Side-chain replacements in a nanobody modelled against MJ0435

The target was the putative protein adenylyltransferase MJ0435, with the sequence: MNINEIKRKIIPILLKHGVKRASIFGSYARNEQKETSDIDILVEFGEGKSLLDLVRLKYELEEVLGKEVDVLTYNSIHPLLKDRILNEAVDVL

The starting nanobody, numbered sequentially along its chain, was: QLQLVESGGGLVQAGGSMRLSCAASRNVDNYVMGWHRQAPGKQRELVAKIYEGFSYYADSVKGRFTISRDNTKNTVYLQMNSLKVEDTAVYYCAARDVGLHIDYWGQGTQVTVSS

Folding the sequences together gives this model.
Amino acid sequence: MNINEIKRKIIPILLKHGVKRASIFGSYARNEQKETSDIDILVEFGEGKSLLDLVRLKYELEEVLGKEVDVLTYNSIHPLLKDRILNEAVDVL
Amino acid sequence: QLQLVESGGGLVQAGGSMRLSCAASRNVDNYVMGWHRQAPGKQRELVAKIYEGFSYYADSVKGRFTISRDNTKNTVYLQMNSLKVEDTAVYYCAARDVGLHIDYWGQGTQVTVSS
Repeated sequence: MNINEIKRKIIPILLKHGVKRASIFGSYARNEQKETSDIDILVEFGEGKSLLDLVRLKYELEEVLGKEVDVLTYNSIHPLLKDRILNEAVDVL
Repeated sequence: QLQLVESGGGLVQAGGSMRLSCAASRNVDNYVMGWHRQAPGKQRELVAKIYEGFSYYADSVKGRFTISRDNTKNTVYLQMNSLKVEDTAVYYCAARDVGLHIDYWGQGTQVTVSS
């Protein structure tokens, strides 16, 4: 599954879950993914969202993609990784 | 290449309704379409987005505004109900090509809500 197929599949789900902005990072953004690679997604929710909303989003994304998905918010990026992640991120939404 | 032209703005009294239109010069089925607005002295803010029948709304407009599209006319609409003075802004149509990460913007249409 290439990154453009991933984008098309996830945008409807992101909108349904109240995501304001999103990007793909990690191996899929670097075109270094393997068949077993997780899909790494950065999201910004609209107002009034919680950790439970993040978990619900993760599970629906995994269901649709048939792969493990890691979902981070922009505020939860580890400081030591922030520049690398943001520089490689591919905008989706 | 993609051109977006907004129309339908104007003056409306608070509590009223207005529909904005955004005509696209090409088919936009594979674009994330949206409306943004910029009030005087403020930063441009997202109002709504639509892709394949799924929509996002900013909290400030949820329940009052509806984004929709007419695939046969390459046109995106923003239906604005229960308008408030705070909705006064220039409204911009935006399109993002999913595959190419290119953003396109219209020139904007003024909406003024009087009390």

All structures and effects on binding reported here were computed, not measured.

Applied to the starting nanobody, the first parent, F54Y/G99K was predicted to disfavor binding. In CDR2, F54 lay against target helix residues P12, L15 and K16, whereas tyrosine kept only P12 and L15. In CDR3, lysine at 99 merely grazed target N4 and K7, as glycine had. Neither replacement could be singled out as the cause.

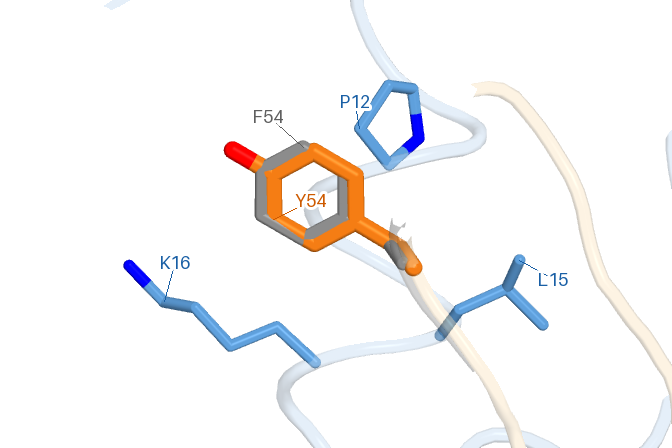
F54Y beside target P12, L15 and K16, with the old side chain gray, the new one orange and target residues blue. Dashes in these pictures mark polar contacts in a single prediction; the text follows the consensus of the predictions, so the two can differ.

Once K49P was in the sequence, predicted affinity was far lower. K49 in CDR2 had hydrogen-bonded to the backbone of target K20 and rested on target L93, both strand residues. The variant could not be placed reliably on the target. Proline lacks the reach of lysine and may also have distorted the nanobody backbone.

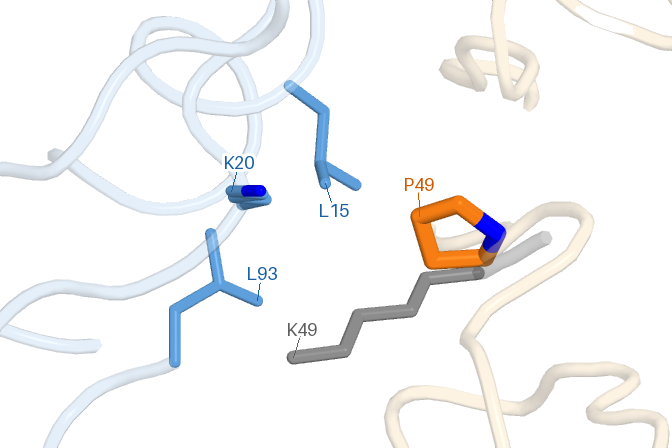
K49P shown with target L15, K20 and L93.

The S55V/Y56T design was modelled as binding far more weakly than the parent. In CDR2, S55 had only brushed target L15, while Y56 had covered target G18, V19, K20 and G46. No dependable complex was obtained. Loss of the broad aromatic ring was a plausible cause, although the two replacements were not separated.

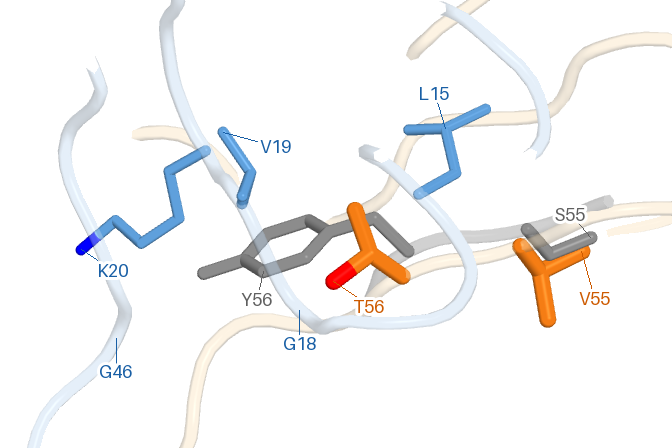
S55V/Y56T shown with target L15, G18, V19, K20 and G46.

Introduced into the parent, R96E/H101Y strongly disfavored predicted binding. In CDR3, H101 had hydrogen-bonded to target K7 and the D91 backbone and leaned on K7 and V90, while R96 had skirted target D91, V92 and L93. The variant's placement was uncertain. Glutamate may have been repelled by target D91, or tyrosine may have been too large for the histidine site.

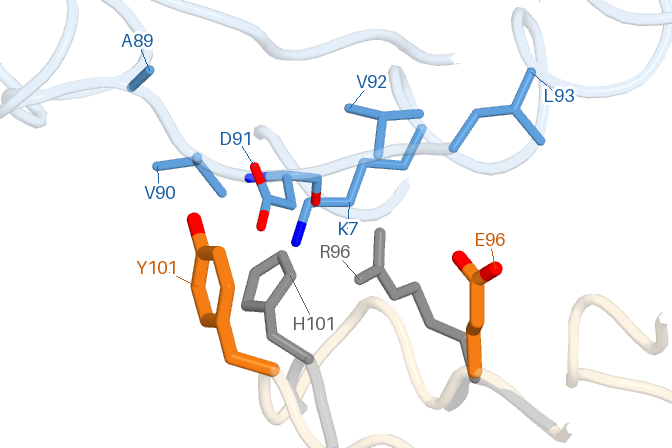
R96E/H101Y laid onto the parent's pose, with target K7, A89, V90, D91, V92 and L93.

With K49W in place, computed affinity fell steeply. The parent's lysine had reached the backbone of target K20 and lain along target L93, but the variant had no well-defined binding mode. A bulky, rigid indole probably could not fit where a slender, flexible chain had.

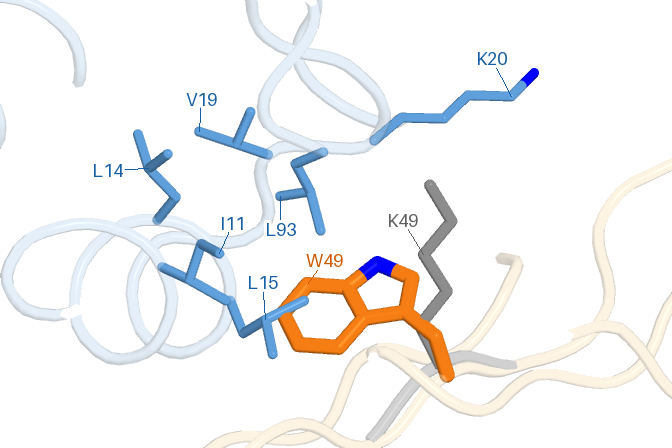
K49W laid onto the parent's pose, with target I11, L14, L15, V19, K20 and L93.

For the S55M design, predicted binding was on par with that of the parent, which was retained. Methionine, like serine, made only glancing contact with target L15, so its added hydrophobic surface apparently went unused.

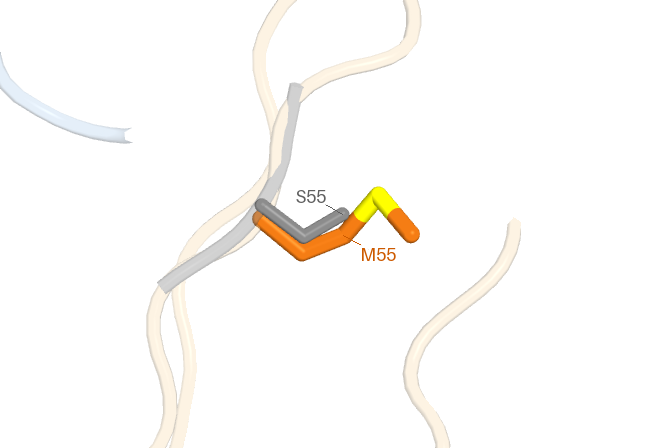
S55M, with no target residue near enough to be drawn.

Applied to the parent, K49W/H101Q was predicted to disfavor binding heavily. It replaced the side chains that had hydrogen-bonded to target K7 and to the backbones of target K20 and D91, and no reliable complex emerged. Because K49W alone had caused a large loss, this design revealed little about glutamine at 101.

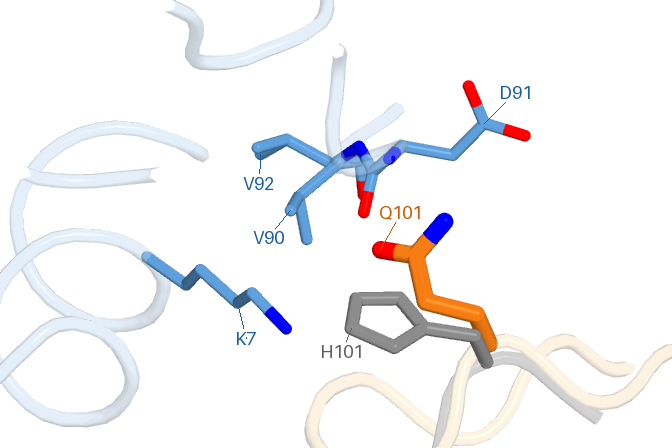
H101Q laid onto the parent's pose, with target K7, V90, D91 and V92.

Once Y51Q was introduced, expected affinity was much lower. Y51 in CDR2 had sat against I11 and P12 on the target helix, and the variant could not be positioned with confidence. The smaller, polar glutamine was presumably a poor substitute for an aromatic ring over this nonpolar patch.

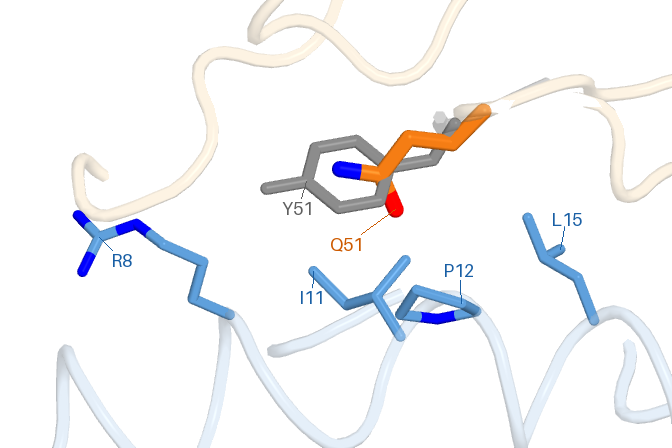
Y51Q shown with target R8, I11, P12 and L15.

The Y56I design had weaker predicted binding than the parent. Isoleucine kept the contacts with target G18 and K20 and added L15, but gave up V19 and G46. A branched aliphatic group seemed to cover this glycine-containing surface less well than a flat ring.

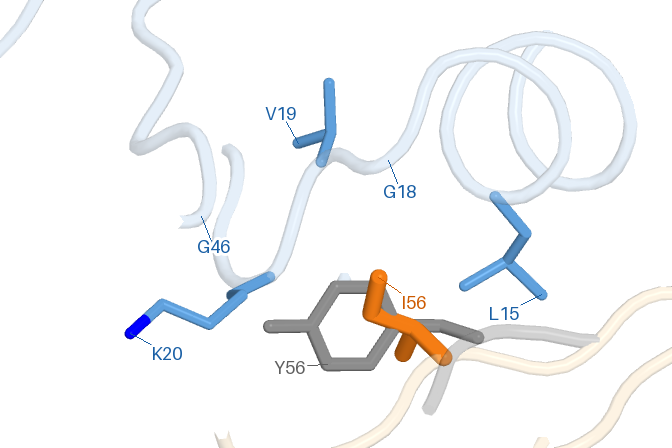
Y56I shown with target L15, G18, V19, K20 and G46.

Made in the parent, N30D strongly favored predicted binding, and this design became the new parent. N30 in CDR1 had no persistent contact with the target, whereas aspartate settled against target R8 and formed a salt bridge with it. Since the two side chains are nearly the same size, the gain most likely came from the negative charge.

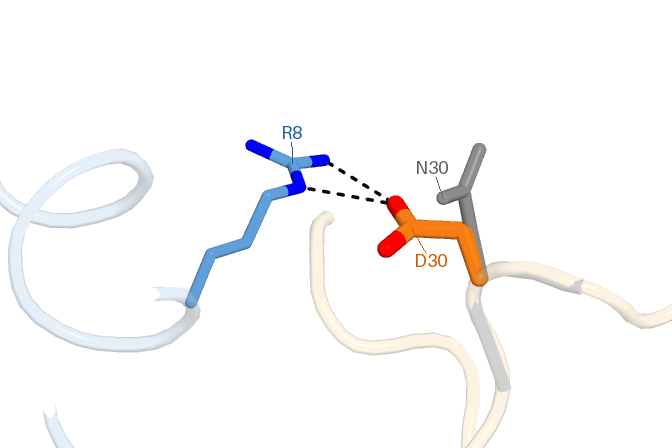
N30D shown with target R8.

With D30Q/Y56F in the sequence, modelled affinity was lower. Neutral glutamine lost the salt bridge and only grazed target R8, while phenylalanine preserved the tyrosine's contacts with target G18, V19, K20 and G46. This pointed to position 30, though a cost from removing the tyrosine hydroxyl could not be excluded.

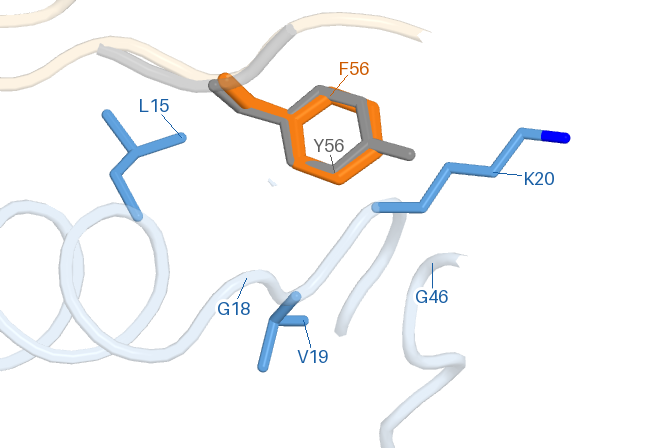
Y56F shown with target L15, G18, V19, K20 and G46.

The D30L/K49L design was computed to bind far more weakly than the parent. Leucine at 30 lost hold of target R8. Leucine at 49 touched target L15 and L93 but could not hydrogen-bond to the K20 backbone, and nanobody F54 lost contact with target K16. The missing salt bridge probably contributed, but the share due to K49L was unresolved.

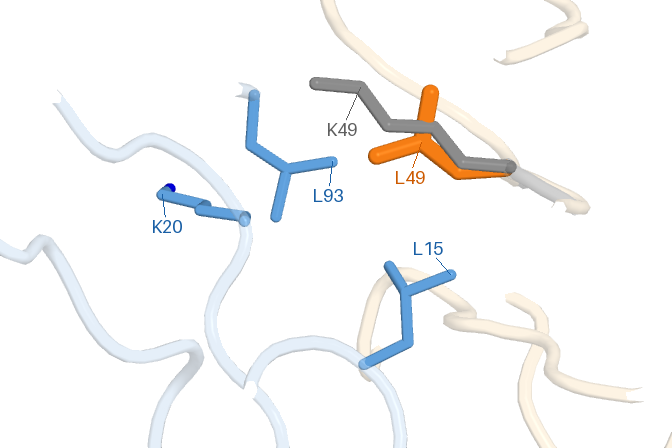
K49L shown with target L15, K20 and L93.

Applied to the parent, S55M/G99A was predicted to be roughly binding-neutral and was not carried forward. Position 55 still only brushed target L15, and position 99 stayed at the fringe of target N4, K7 and R8. Nanobody F54 again lost its contact with target K16, which suggested that this contact mattered little.

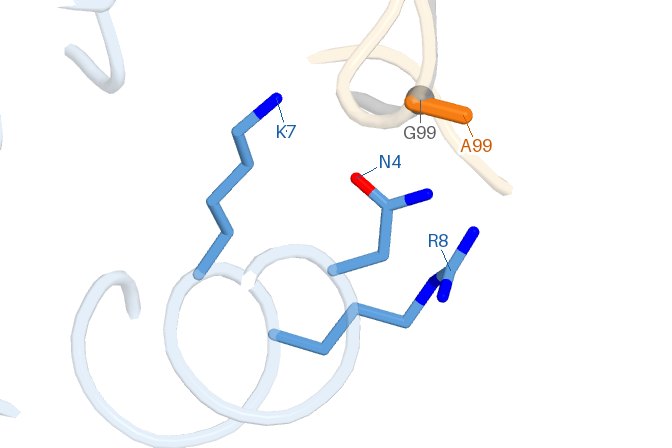
G99A shown with target N4, K7 and R8.

Once D30E was in the sequence, predicted affinity dropped. Glutamate kept the salt bridge to target R8 but no longer nestled against that residue as aspartate had. Charge alone therefore appeared insufficient for the full benefit, with the shorter side chain giving the closer fit.

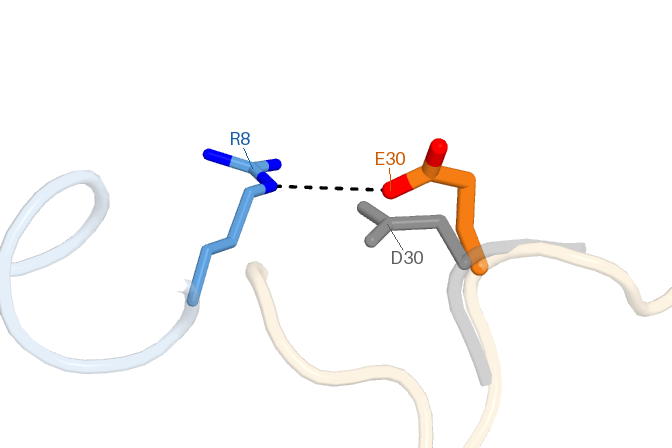
D30E shown with target R8.

For the F54L design, modelled binding was weaker than that of the parent. Leucine met the same target residues as phenylalanine, P12, L15 and K16, so the contacts did not explain the loss.

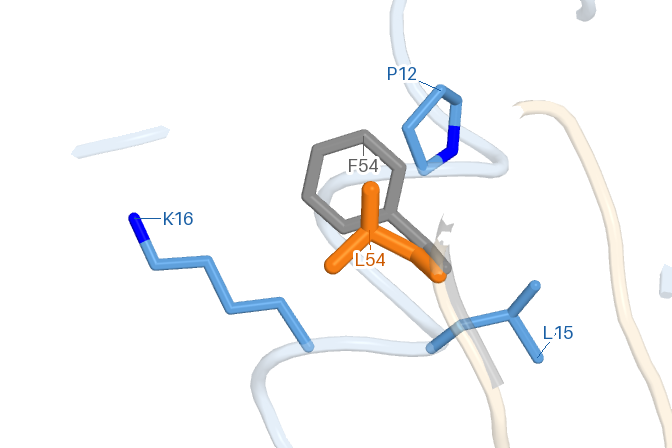
F54L shown with target P12, L15 and K16.

Introduced into the parent, R96F/H101N favored predicted binding, and both replacements were carried forward. Phenylalanine lay against target strand residues D91 and V92, which arginine had only skirted. Asparagine kept the histidine's hydrogen bond to target K7 but not its contact with target V90. Either firmer packing at 96 or a smaller polar group at 101 could have produced the gain.

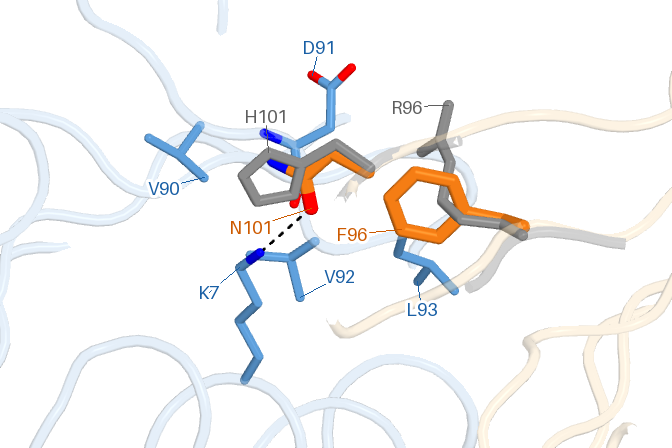
R96F/H101N shown with target K7, V90, D91, V92 and L93.

With K49M/F96R in the sequence, computed affinity was higher, and this design became the parent. Methionine gave up the lysine's hydrogen bond to the target K20 backbone but fitted against target L15, K20 and L93. The restored R96 traded the phenylalanine's packing for a hydrogen bond to the backbone of target L93. Elsewhere, nanobody N101 gained a hydrogen bond to the target D91 backbone, and nanobody Y56 lost contact with target G46. The two replacements were not separated, but the result suggested that a flexible, unbranched chain mattered more at 49 than a charge, and that phenylalanine at 96 was dispensable.

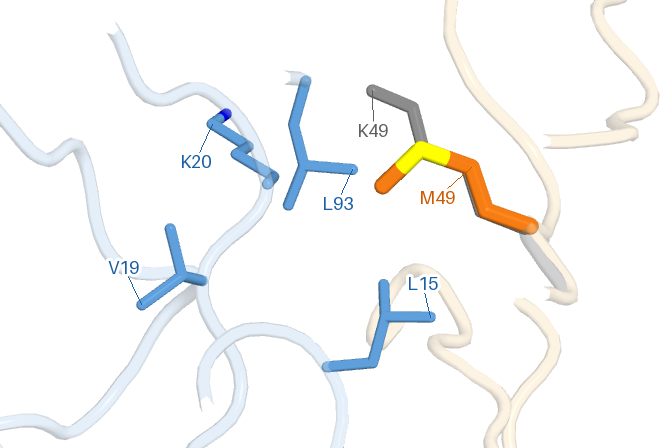
K49M shown with target L15, V19, K20 and L93.

The best design overall carried N30D/K49M/H101N. Its interface was modelled with confidence, and its predicted binding was far stronger than that of the starting nanobody. Its sequence was: QLQLVESGGGLVQAGGSMRLSCAASRNVDDYVMGWHRQAPGKQRELVAMIYEGFSYYADSVKGRFTISRDNTKNTVYLQMNSLKVEDTAVYYCAARDVGLNIDYWGQGTQVTVSS

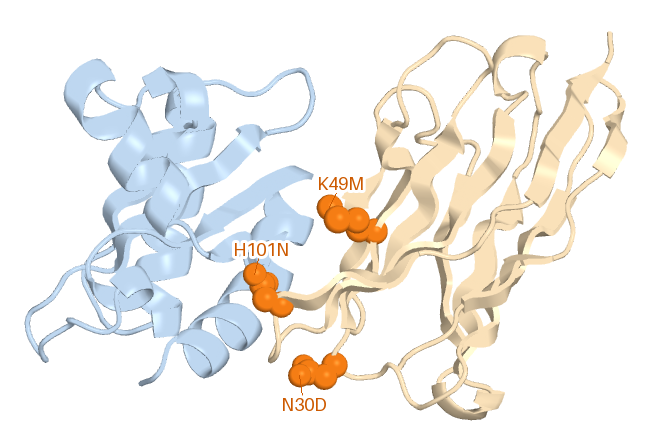
The whole final complex, with the target pale blue, the nanobody pale orange and the side chains of N30D/K49M/H101N as orange spheres.

Along the target helix, the predictions favored a short acidic side chain at nanobody position 30 to pair with target R8, the only single replacement that gave a large gain. They also favored aromatic rings in CDR2, with Y51 over target I11 and P12, F54 over target P12 and L15, and Y56 across the adjoining target G18, V19 and K20. Against the target strands, the preferred combination was a slender, hydrophobic M49 with R96 and N101, which hydrogen-bonded to the backbones of target L93 and D91, respectively. Nanobody V32, L46, D59 and V98 also contacted the target but were never varied, and D59 remained close to the like charge of target E47.

The predictions disfavored proline or tryptophan at nanobody position 49, the nonaromatic residues tried at 51, 54 and 56, and a neutral or longer side chain at 30. Glutamate at 96 with tyrosine at 101, and tyrosine at 54 with lysine at 99, were unfavorable as pairs. Positions 55 and 99 lay at the edge of the interface, and no design that altered them improved predicted binding.